The surface that the binder covers on the target, a MarR-family DNA-binding transcriptional regulator from Sphingomonas sp. YR710, mixes greasy side chains (phenylalanine, leucine, valine) with arginines, and a nearby loop exposes some of its backbone. Everything said here about structure and binding comes from computation; nothing has been measured in a laboratory.

Target sequence: MIECNNGSARRPRTLAGLFGGHNLPLDAVPSGRVNLSNAQLVQVALSVVRTRRRREALLGPDLFADPAWDMLLDLYIAEMSGGPLSVSTLAAGAAVPATTALRWMGVLQQHELIWREPDDKDGRRTIIRVAPKAIAAVETMLNHLFDGFLVAHEIGGL

Starting binder sequence: DIEYLLKLIIALSKTTDKEEAIELLEKIRKAVASIKKEDGNGDKHFKEYLTQLDEYTQEFIEALKNDDEENENEVFLEIPFQFFLIIIESQ

Predicted complex (target, then binder):
């Protein structure tokens, strides 16, 4: 039931209205942006990583290597929930030989997306820090995955 | 069937009628229960997201019946989001 009050009408509520926070055009190419919470973004990142590991377990790791992206996802998850990762822990999670992982860490550092620091609590460990621009890029990509899902299935807005 | 669940969520996203929305949500709950029953060897995260989808669907039904706009707004995004996680985990 819509009720007018002082010449303004409340629109009926739909998922489309809540997703975008704006009116949807009648014949729209979706332009809305969903801004997921940090907790939601971590859930997306975890699910993406698990799915990539599942695919590698089924088909073999040599067909699907993207260690830079995998490492950025692991670093994002750690930054938001568990604290920084050691070099060895990050390399172990990359689903490639350790030497390959270390080479890609060098590439990421050269692009100023990560850097290395001594661990204050354990001087034998080197930890990896992730740059704010890398965090922002990962968040943008994870939000885009959900936005793309909504668009592809016409959920919330034609 | 996940394709059926998708069709229900699409329909929910387009409805403006509260009683139709509640009917769709009840069908979503039944579809989730059916998928959980059939997925005896499924991944624990897949099952977790199915359970969370059911819980958010129930919460949204209650919000609609009570005309609780604040809770409606809080829960609304979670339904398609939990389904999105289900899709990711099913790949």
């Amino acid at each position: 039931m819509i009720e007018c009050n002082n010449g303004s009408a409340r629109r009926p509520r739909t998922l489309a209205g809540l997703f975008g926070g704006h009116n949807l055009p009648l014949d729209a190419v979706p332009s809305g942006r969903v801004n997921l919470s940090n907790a939601q973004l971590v859930q997306v990142a975890l699910s993406v990583v698990r799915t990539r590991r599942r695919r590698e377990a089924l088909l073999g790791p040599d067909l699907f290597a993207d260690p830079a992206w995998d490492m950025l996802l692991d670093l994002y998850i750690a930054e938001m929930s568990g604290g920084p990762l050691s070099v060895s822990t990050l390399a172990a999670g990359a689903a490639v030989p350790a030497t390959t992982a270390l080479r890609w860490m060098g590439v990421l550092q050269q692009h100023e997306l990560i850097w290395r620091e001594p661990d204050d609590k354990d001087g034998r460990r080197t930890i990896i820090r992730v740059a704010p621009k890398a965090i922002a890029a990962v968040e943008t990509m994870l939000n885009h995955l959900f936005d793309g899902f909504l668009v592809a299935h016409e959920i919330g807005g034609l | 069937d996940i394709e059926y669940l998708l069709k229900l969520i699409i329909a929910l996203s387009k409805t403006t009628d509260k009683e139709e929305a509640i009917e769709l949500l009840e069908k979503i709950r039944k579809a989730v229960a059916s998928i959980k029953k059939e997925d005896g060897n499924g991944d624990k995260h897949f099952k977790e997201y199915l359970t969370q989808l059911d819980e958010y669907t129930q919460e949204f039904i209650e919000a609609l019946k009570n005309d609780d706009e604040e809770n409606e707004n809080e829960v609304f995004l979670e339904i398609p989001f939990q389904f999105f996680l289900i899709i990711i985990e099913s790949q």

The binder's fourth helix supplies most of the interface. Its Phe81 and Phe84 sit among the target's Val44, Leu145, Phe146 and Phe149, while its Glu89 faces the target's Arg50 and Arg54. Helix 1 runs near the target's His153 and Ile155. Each variant below is compared with the working design, meaning the best one so far, which at first is the starting binder.

Where p.Asp43Glu/p.Glu89Asp is made, this binder's predicted affinity slips. Glu43, in a loop, keeps the salt bridge that Asp43 makes with the target's Arg54. Asp89 keeps its salt bridges to Arg50 and Arg54 but loses the hydrogen bond and packing that Glu89 has with the target's Ser47. The shorter acid probably reaches less well. The working design is unchanged.

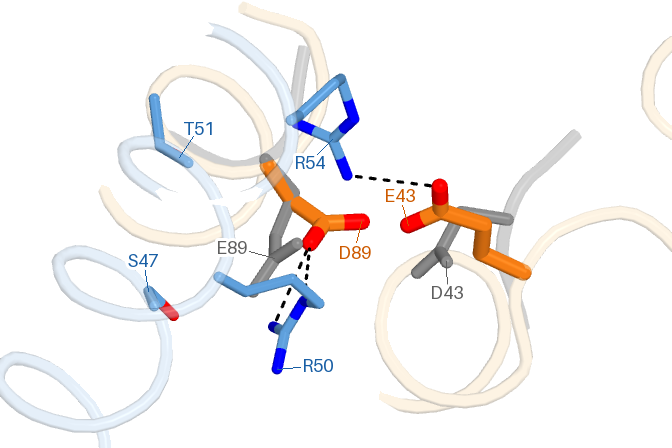
Close-up of p.Glu89Asp and p.Asp43Glu, with the old side chains in gray, the new ones in orange and the target's Ser47, Arg50, Thr51 and Arg54 in blue. In every panel, a dashed line is a polar contact in that particular model; a bond that most other predictions lack is treated as absent in the text.

Consider p.Ile10Thr/p.Val75Asp, which is predicted to leave binding about where it was. On helix 1, Ile10 only grazes the target's His153, Glu154 and Ile155; Thr10 makes a hydrogen bond to the backbone of His153. Position 75 has no steady contact with either residue. Perhaps little was at stake at these two sites. Neither mutation is kept.

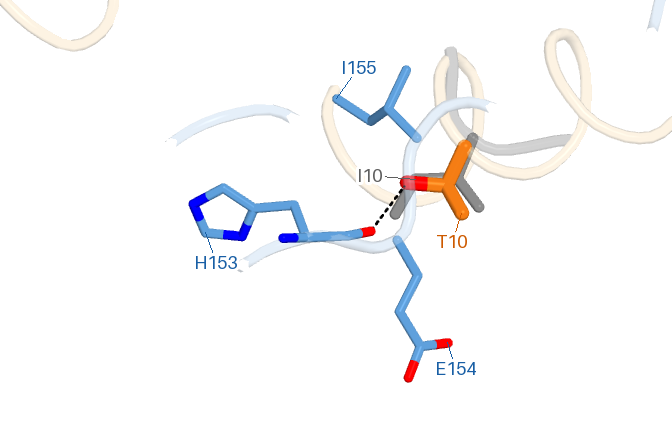
Close-up of p.Ile10Thr beside the target's His153, Glu154 and Ile155.

When p.Glu69Arg/p.Phe84Ile/p.Glu89Asp is modeled, the complex with the target is strongly destabilized, and no trustworthy arrangement emerges. Before, Glu69 packs on the target's Arg13, Phe84 packs on Val44, Leu145, Phe146 and Phe149, and Glu89 holds Ser47 and both arginines. The variant puts a positive charge where Arg13 was and removes an aromatic ring, and either could plausibly hurt. The three effects cannot be separated, and the working design stands.

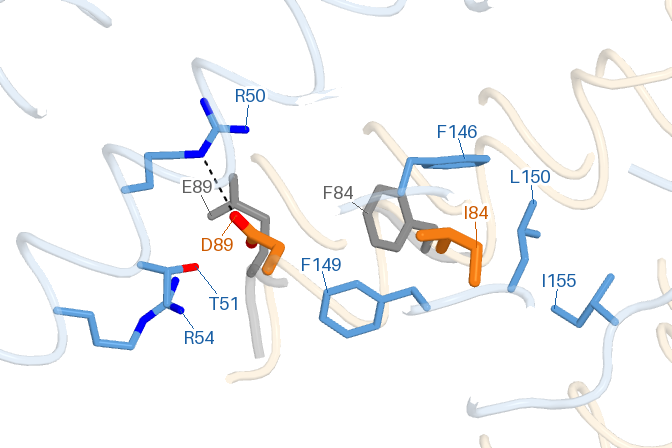
Close-up of p.Phe84Ile and p.Glu89Asp, with the target's Arg50, Thr51, Arg54, Phe146, Phe149, Leu150 and Ile155.

Predicted binding of the target by this binder after p.Glu48Arg/p.Pro80Val improves. On helix 4, Pro80 packs on the target's Phe19, whereas Val80 packs on Phe146 and Ile155. On helix 3, Glu48 has no steady contact, and Arg48 lies near the target's Arg50, a like charge that is unlikely to help by itself. The greasy contacts of Val80 are the likelier source of the gain, though the pair was not split. Both mutations join the working design.

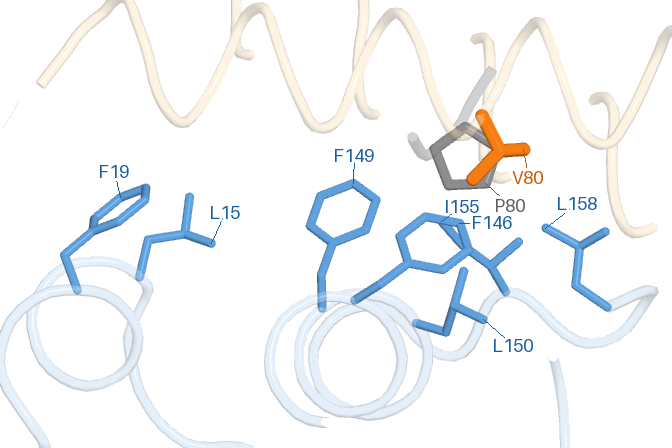
Close-up of p.Pro80Val, with the target's Leu15, Phe19, Phe146, Phe149, Leu150, Ile155 and Leu158.

On this prediction, p.Leu77Phe/p.Phe81Val would make binding no different. Phe77 keeps the target's Val34 and Phe146, gives up Leu158, and adds Phe19 and Leu36. Val81 keeps only Gln40 and Phe146, where Phe81 also packs on Leu36, Gln43 and Val44. The larger side chain at 77 may offset the smaller one at 81. The working design carries on without them.

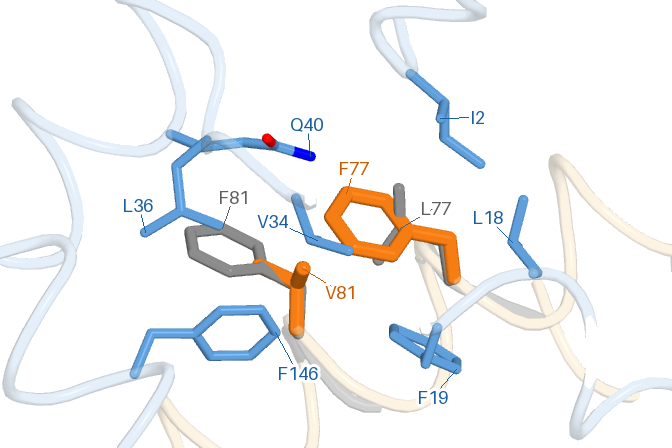
Close-up of p.Leu77Phe and p.Phe81Val, the old binder laid onto the new pose, with the target's Ile2, Leu18, Phe19, Val34, Leu36, Gln40 and Phe146.

Where p.Leu77Gln/p.Phe81Leu/p.Leu85Trp is made, this binder's predicted affinity falls steeply, and the model finds no placement it can rely on. All three sites face greasy parts of the target: Leu77 meets Val34, Phe146 and Leu158; Phe81 spans Leu36 to Phe146; Leu85 packs on Gln43 and Val44. A polar glutamine and a bulky tryptophan may both fit badly there, but no single mutation can be blamed. None is retained.

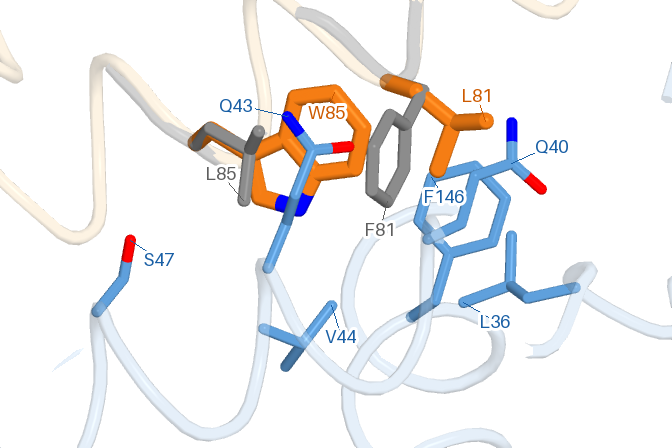
Close-up of p.Phe81Leu and p.Leu85Trp, the variant laid onto the earlier design's pose, with the target's Leu36, Gln40, Gln43, Val44, Ser47 and Phe146.

Consider p.Phe84Leu/p.Glu89Arg, which is predicted to worsen binding severely, again with no dependable pose. Leu84 replaces the ring that packs among Val44, Leu145, Phe146 and Phe149. Arg89 replaces the acid that pairs with the target's Arg50 and Arg54, so like charges would probably repel. Which change matters more is unresolved, and the working design stays put.

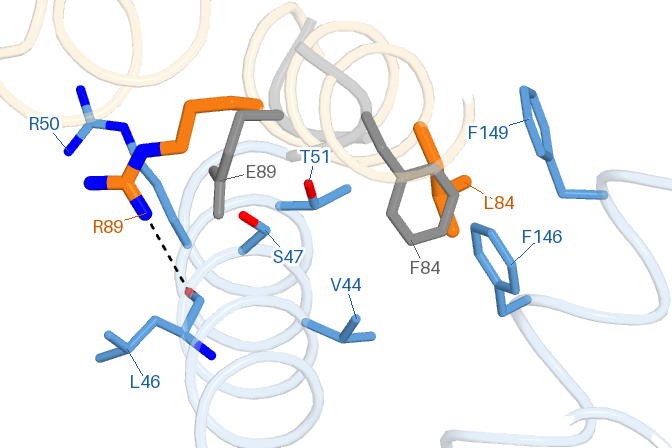
Close-up of p.Glu89Arg and p.Phe84Leu, with the target's Val44, Leu46, Ser47, Arg50, Thr51, Phe146 and Phe149.

When p.Asn41Gly/p.Ile88Leu is modeled, the complex with the target is essentially unaffected. Position 41, in a loop, has no steady contact before or after. Leu88 does what Ile88 did, packing on the target's Ser47 and making a backbone hydrogen bond to Thr51. The two side chains are equal in size and equally greasy, which fits the result. Neither mutation is adopted.

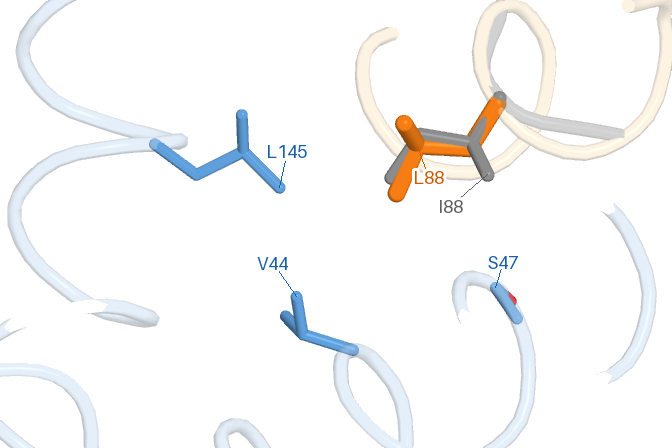
Close-up of p.Ile88Leu, the old binder laid onto the new pose, with the target's Val44, Ser47 and Leu145.

Predicted binding of the target by this binder after p.Lys14Asn/p.Tyr49Arg/p.Phe84Tyr remains comparable. Tyr84 packs on the same four residues as Phe84, as expected if the aromatic ring is what counts. Arg49 trades a hydrogen bond with the target's Arg50 for one with Gln43, and sits close to Arg50's like charge. Lys14 only brushes Glu154, and Asn14 touches nothing steadily. The working design is not altered.

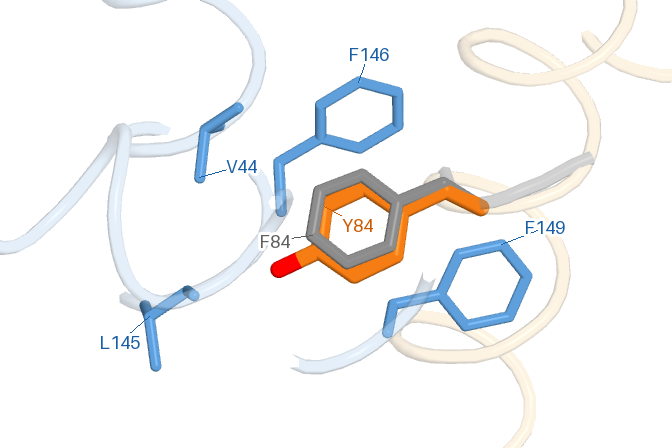
Close-up of p.Phe84Tyr, with the target's Val44, Leu145, Phe146 and Phe149.

On this prediction, p.His45Phe/p.Phe84Met/p.Glu89Ala would make binding much weaker. Phe45 still packs on the target's Arg50, as His45 does. Met84 keeps Phe146 and Phe149 but drops Val44 and Leu145. Ala89 retains its backbone hydrogen bond to Arg54 but loses both salt bridges and all contact with Ser47, and the binder shifts. The missing negative charge is a plausible contributor, alongside the missing ring. All three are dropped.

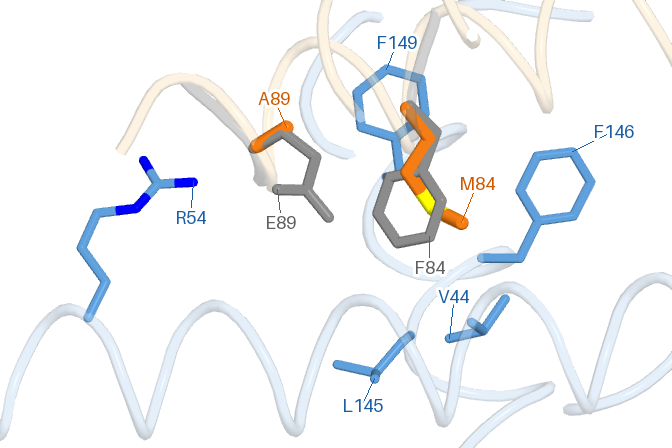
Close-up of p.Phe84Met and p.Glu89Ala, the old binder laid onto the new pose, with the target's Val44, Arg54, Leu145, Phe146 and Phe149.

Where p.Val80Met/p.Phe84Met is made, this binder's predicted affinity drops heavily. Met80 stays on Phe146 but exchanges Ile155 for Leu150. Met84 once more holds only Phe146 and Phe149, and the pose moves. Methionine is greasy but not aromatic, so it may be a poor stand-in at 84, though the change at 80 clouds the reading. The working design remains as it was.

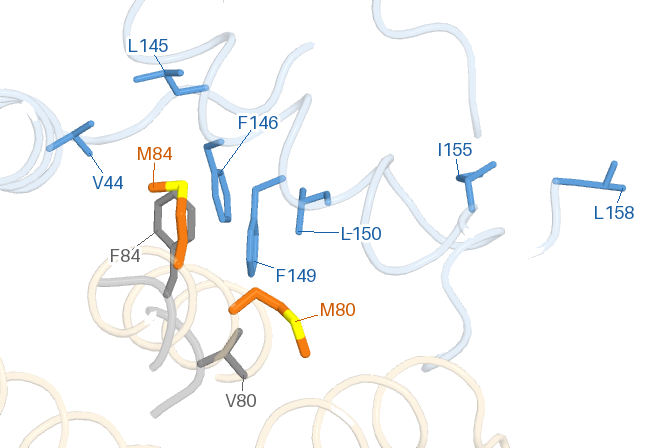
Close-up of p.Phe84Met and p.Val80Met, with the target's Val44, Leu145, Phe146, Phe149, Leu150, Ile155 and Leu158.

Consider p.Leu6Tyr/p.Phe81Thr, which is predicted to worsen binding by a wide margin. Tyr6, on helix 1, packs on the target's His153 just as Leu6 does. Thr81 keeps only Gln40 of the five residues Phe81 packs on, and the binder shifts. The loss of greasy surface at 81 is the likelier cause, but the pair was tested together. Neither goes forward.

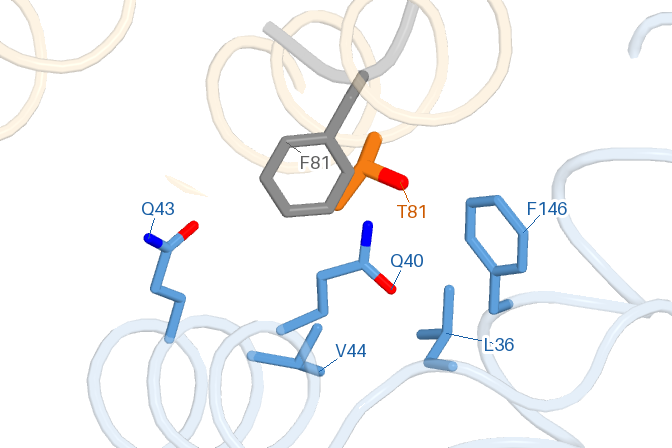
Close-up of p.Phe81Thr, with the target's Leu36, Gln40, Gln43, Val44 and Phe146.

When p.Phe81Ser/p.Gln91Arg is modeled, the complex with the target is badly destabilized. Ser81 makes a hydrogen bond to Gln40 in place of all the packing by Phe81. Arg91, near the binder's end, gains a backbone hydrogen bond to the target's Arg54, where Gln91 merely brushes Thr51. The pose moves too. One polar contact probably cannot repay the lost greasy ones. The working design holds.

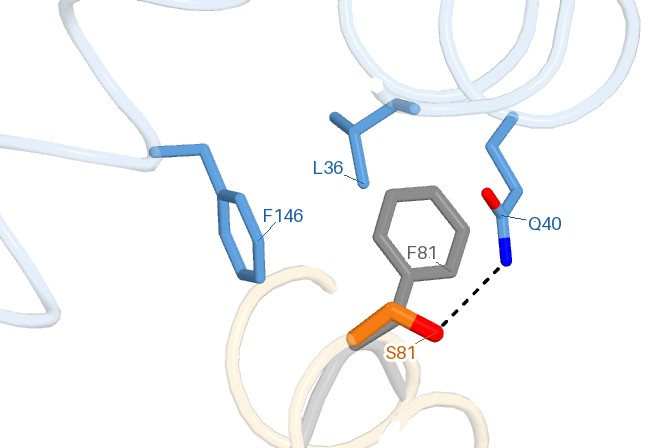
Close-up of p.Phe81Ser, the old binder laid onto the new pose, with the target's Leu36, Gln40 and Phe146.

Predicted binding of the target by this binder after p.Leu77Lys/p.Ile86Val/p.Ile88Leu improves. Lys77 leaves Val34, Phe146 and Leu158, packs on the target's Leu18 and Phe19, and makes a hydrogen bond to the backbone of Leu18. Position 86 has no steady contact, and Leu88 repeats the contacts of Ile88. Lys77 is therefore the likeliest contributor, its long chain offering both greasy and polar contact, but it was not tested alone. All three mutations enter the working design.

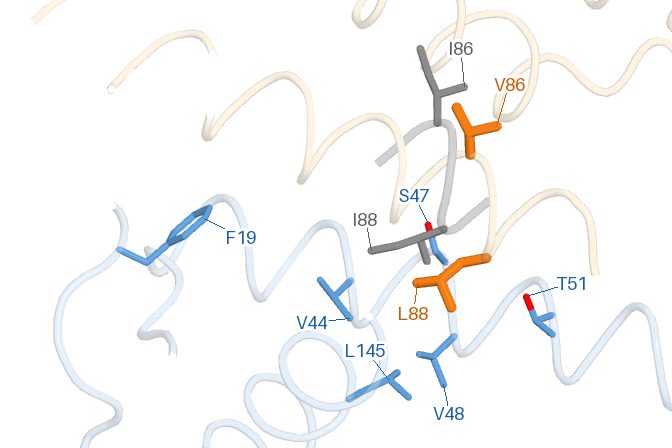
Close-up of p.Ile88Leu and p.Ile86Val, with the target's Phe19, Val44, Ser47, Val48, Thr51 and Leu145.

On this prediction, p.Ile10Thr/p.Phe76Tyr would make binding stronger. Phe76 packs on the target's Leu15 and Leu18. Tyr76 turns to the loop instead, packing on Gly156, Gly157 and Leu158, with a hydrogen bond to the backbone of Gly156. Thr10 only grazes the target, as Ile10 does. The pose shifts, and Lys77 and Val80 both gain Leu158. Tyrosine's added hydroxyl, which allows polar contact, may explain part of the gain. Both mutations are carried forward.

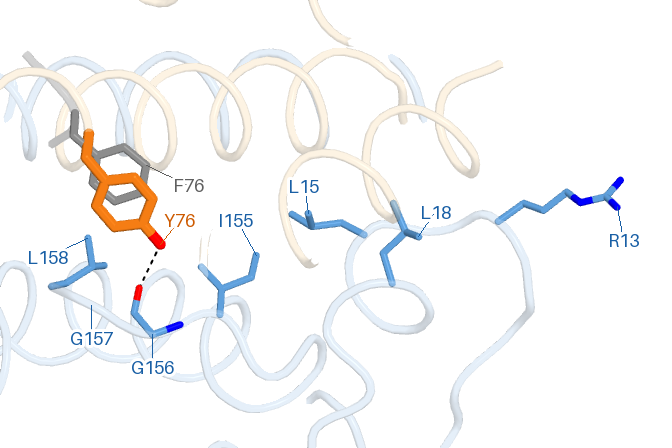
Close-up of p.Phe76Tyr, with the target's Arg13, Leu15, Leu18, Ile155, Gly156, Gly157 and Leu158.

Where p.Lys14Tyr/p.Val80Ser is made, this binder's predicted affinity slips. Tyr14 gives up the salt bridge of Lys14 with the target's Glu154, but packs on His22, Glu154 and Gly156 and makes a hydrogen bond to Glu154's backbone. Ser80 barely meets the target, where Val80 packs on Phe146, Ile155 and Leu158. Small, polar serine probably suits that greasy spot poorly, though the pose also shifts. The working design keeps Lys14 and Val80.

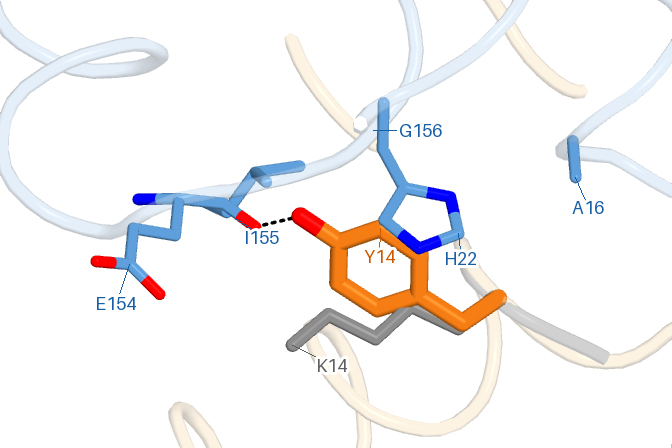
Close-up of p.Lys14Tyr, the old binder laid onto the new pose, with the target's Ala16, His22, Glu154, Ile155 and Gly156.

Consider p.Phe81Leu/p.Glu89His, which is predicted to worsen binding. Leu81 packs on Gln40 and Phe146 but loses Leu36, Gln43 and Val44. His89 keeps its hydrogen bond to Ser47 and packs on Arg50, yet both salt bridges and the backbone hydrogen bond to Arg54 disappear. Losing the acid opposite two arginines is a reasonable partial explanation. Neither mutation is taken up.

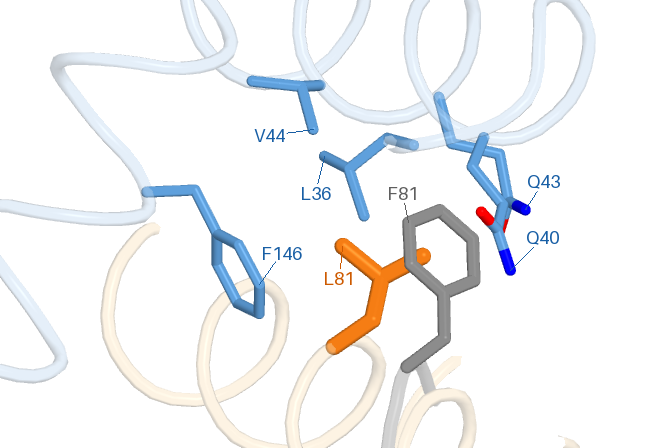
Close-up of p.Phe81Leu, with the target's Leu36, Gln40, Gln43, Val44 and Phe146.

The best design overall is therefore the working design that carries p.Ile10Thr, p.Glu48Arg, p.Phe76Tyr, p.Leu77Lys, p.Pro80Val, p.Ile86Val and p.Ile88Leu. It is predicted to bind far better than the starting binder.

Final binder sequence: DIEYLLKLITALSKTTDKEEAIELLEKIRKAVASIKKEDGNGDKHFKRYLTQLDEYTQEFIEALKNDDEENENEVYKEIVFQFFLVILESQ

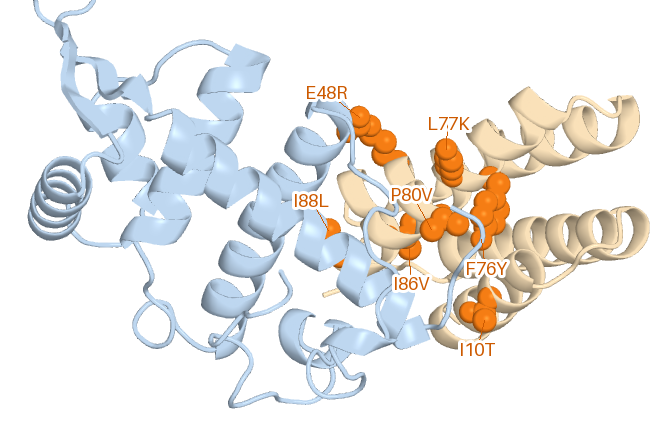
The whole final complex, with the target in pale blue, the binder in pale orange and the side chains that differ from the start as orange spheres.

What this target wants, as far as the predictions go, is a fourth helix that is greasy in the middle and acidic near its end. Position 84 favors an aromatic ring: Phe and Tyr both serve, while every variant with Ile, Leu or Met there fares far worse, always with other mutations present. Position 81 favors Phe. Val is tolerated alongside Phe77, but variants with Leu, Thr or Ser all lose ground. Position 89 favors Glu, facing Arg50 and Arg54; Asp, Ala, His and Arg appear only in weaker variants, again never alone.

Around that core, Val at 80 suits the greasy surface near Phe146 and Ile155, and the variants with Met or Ser there do worse. Tyr at 76 and Lys at 77 each arrive with a predicted gain, and both can pair greasy contact with a polar one. Position 88 accepts Ile or Leu. The predictions advise against small or polar side chains at 81, non-aromatic ones at 84, and loss of the negative charge at 89. Because mutations were always made in groups, these remain well-supported leanings, not proven rules.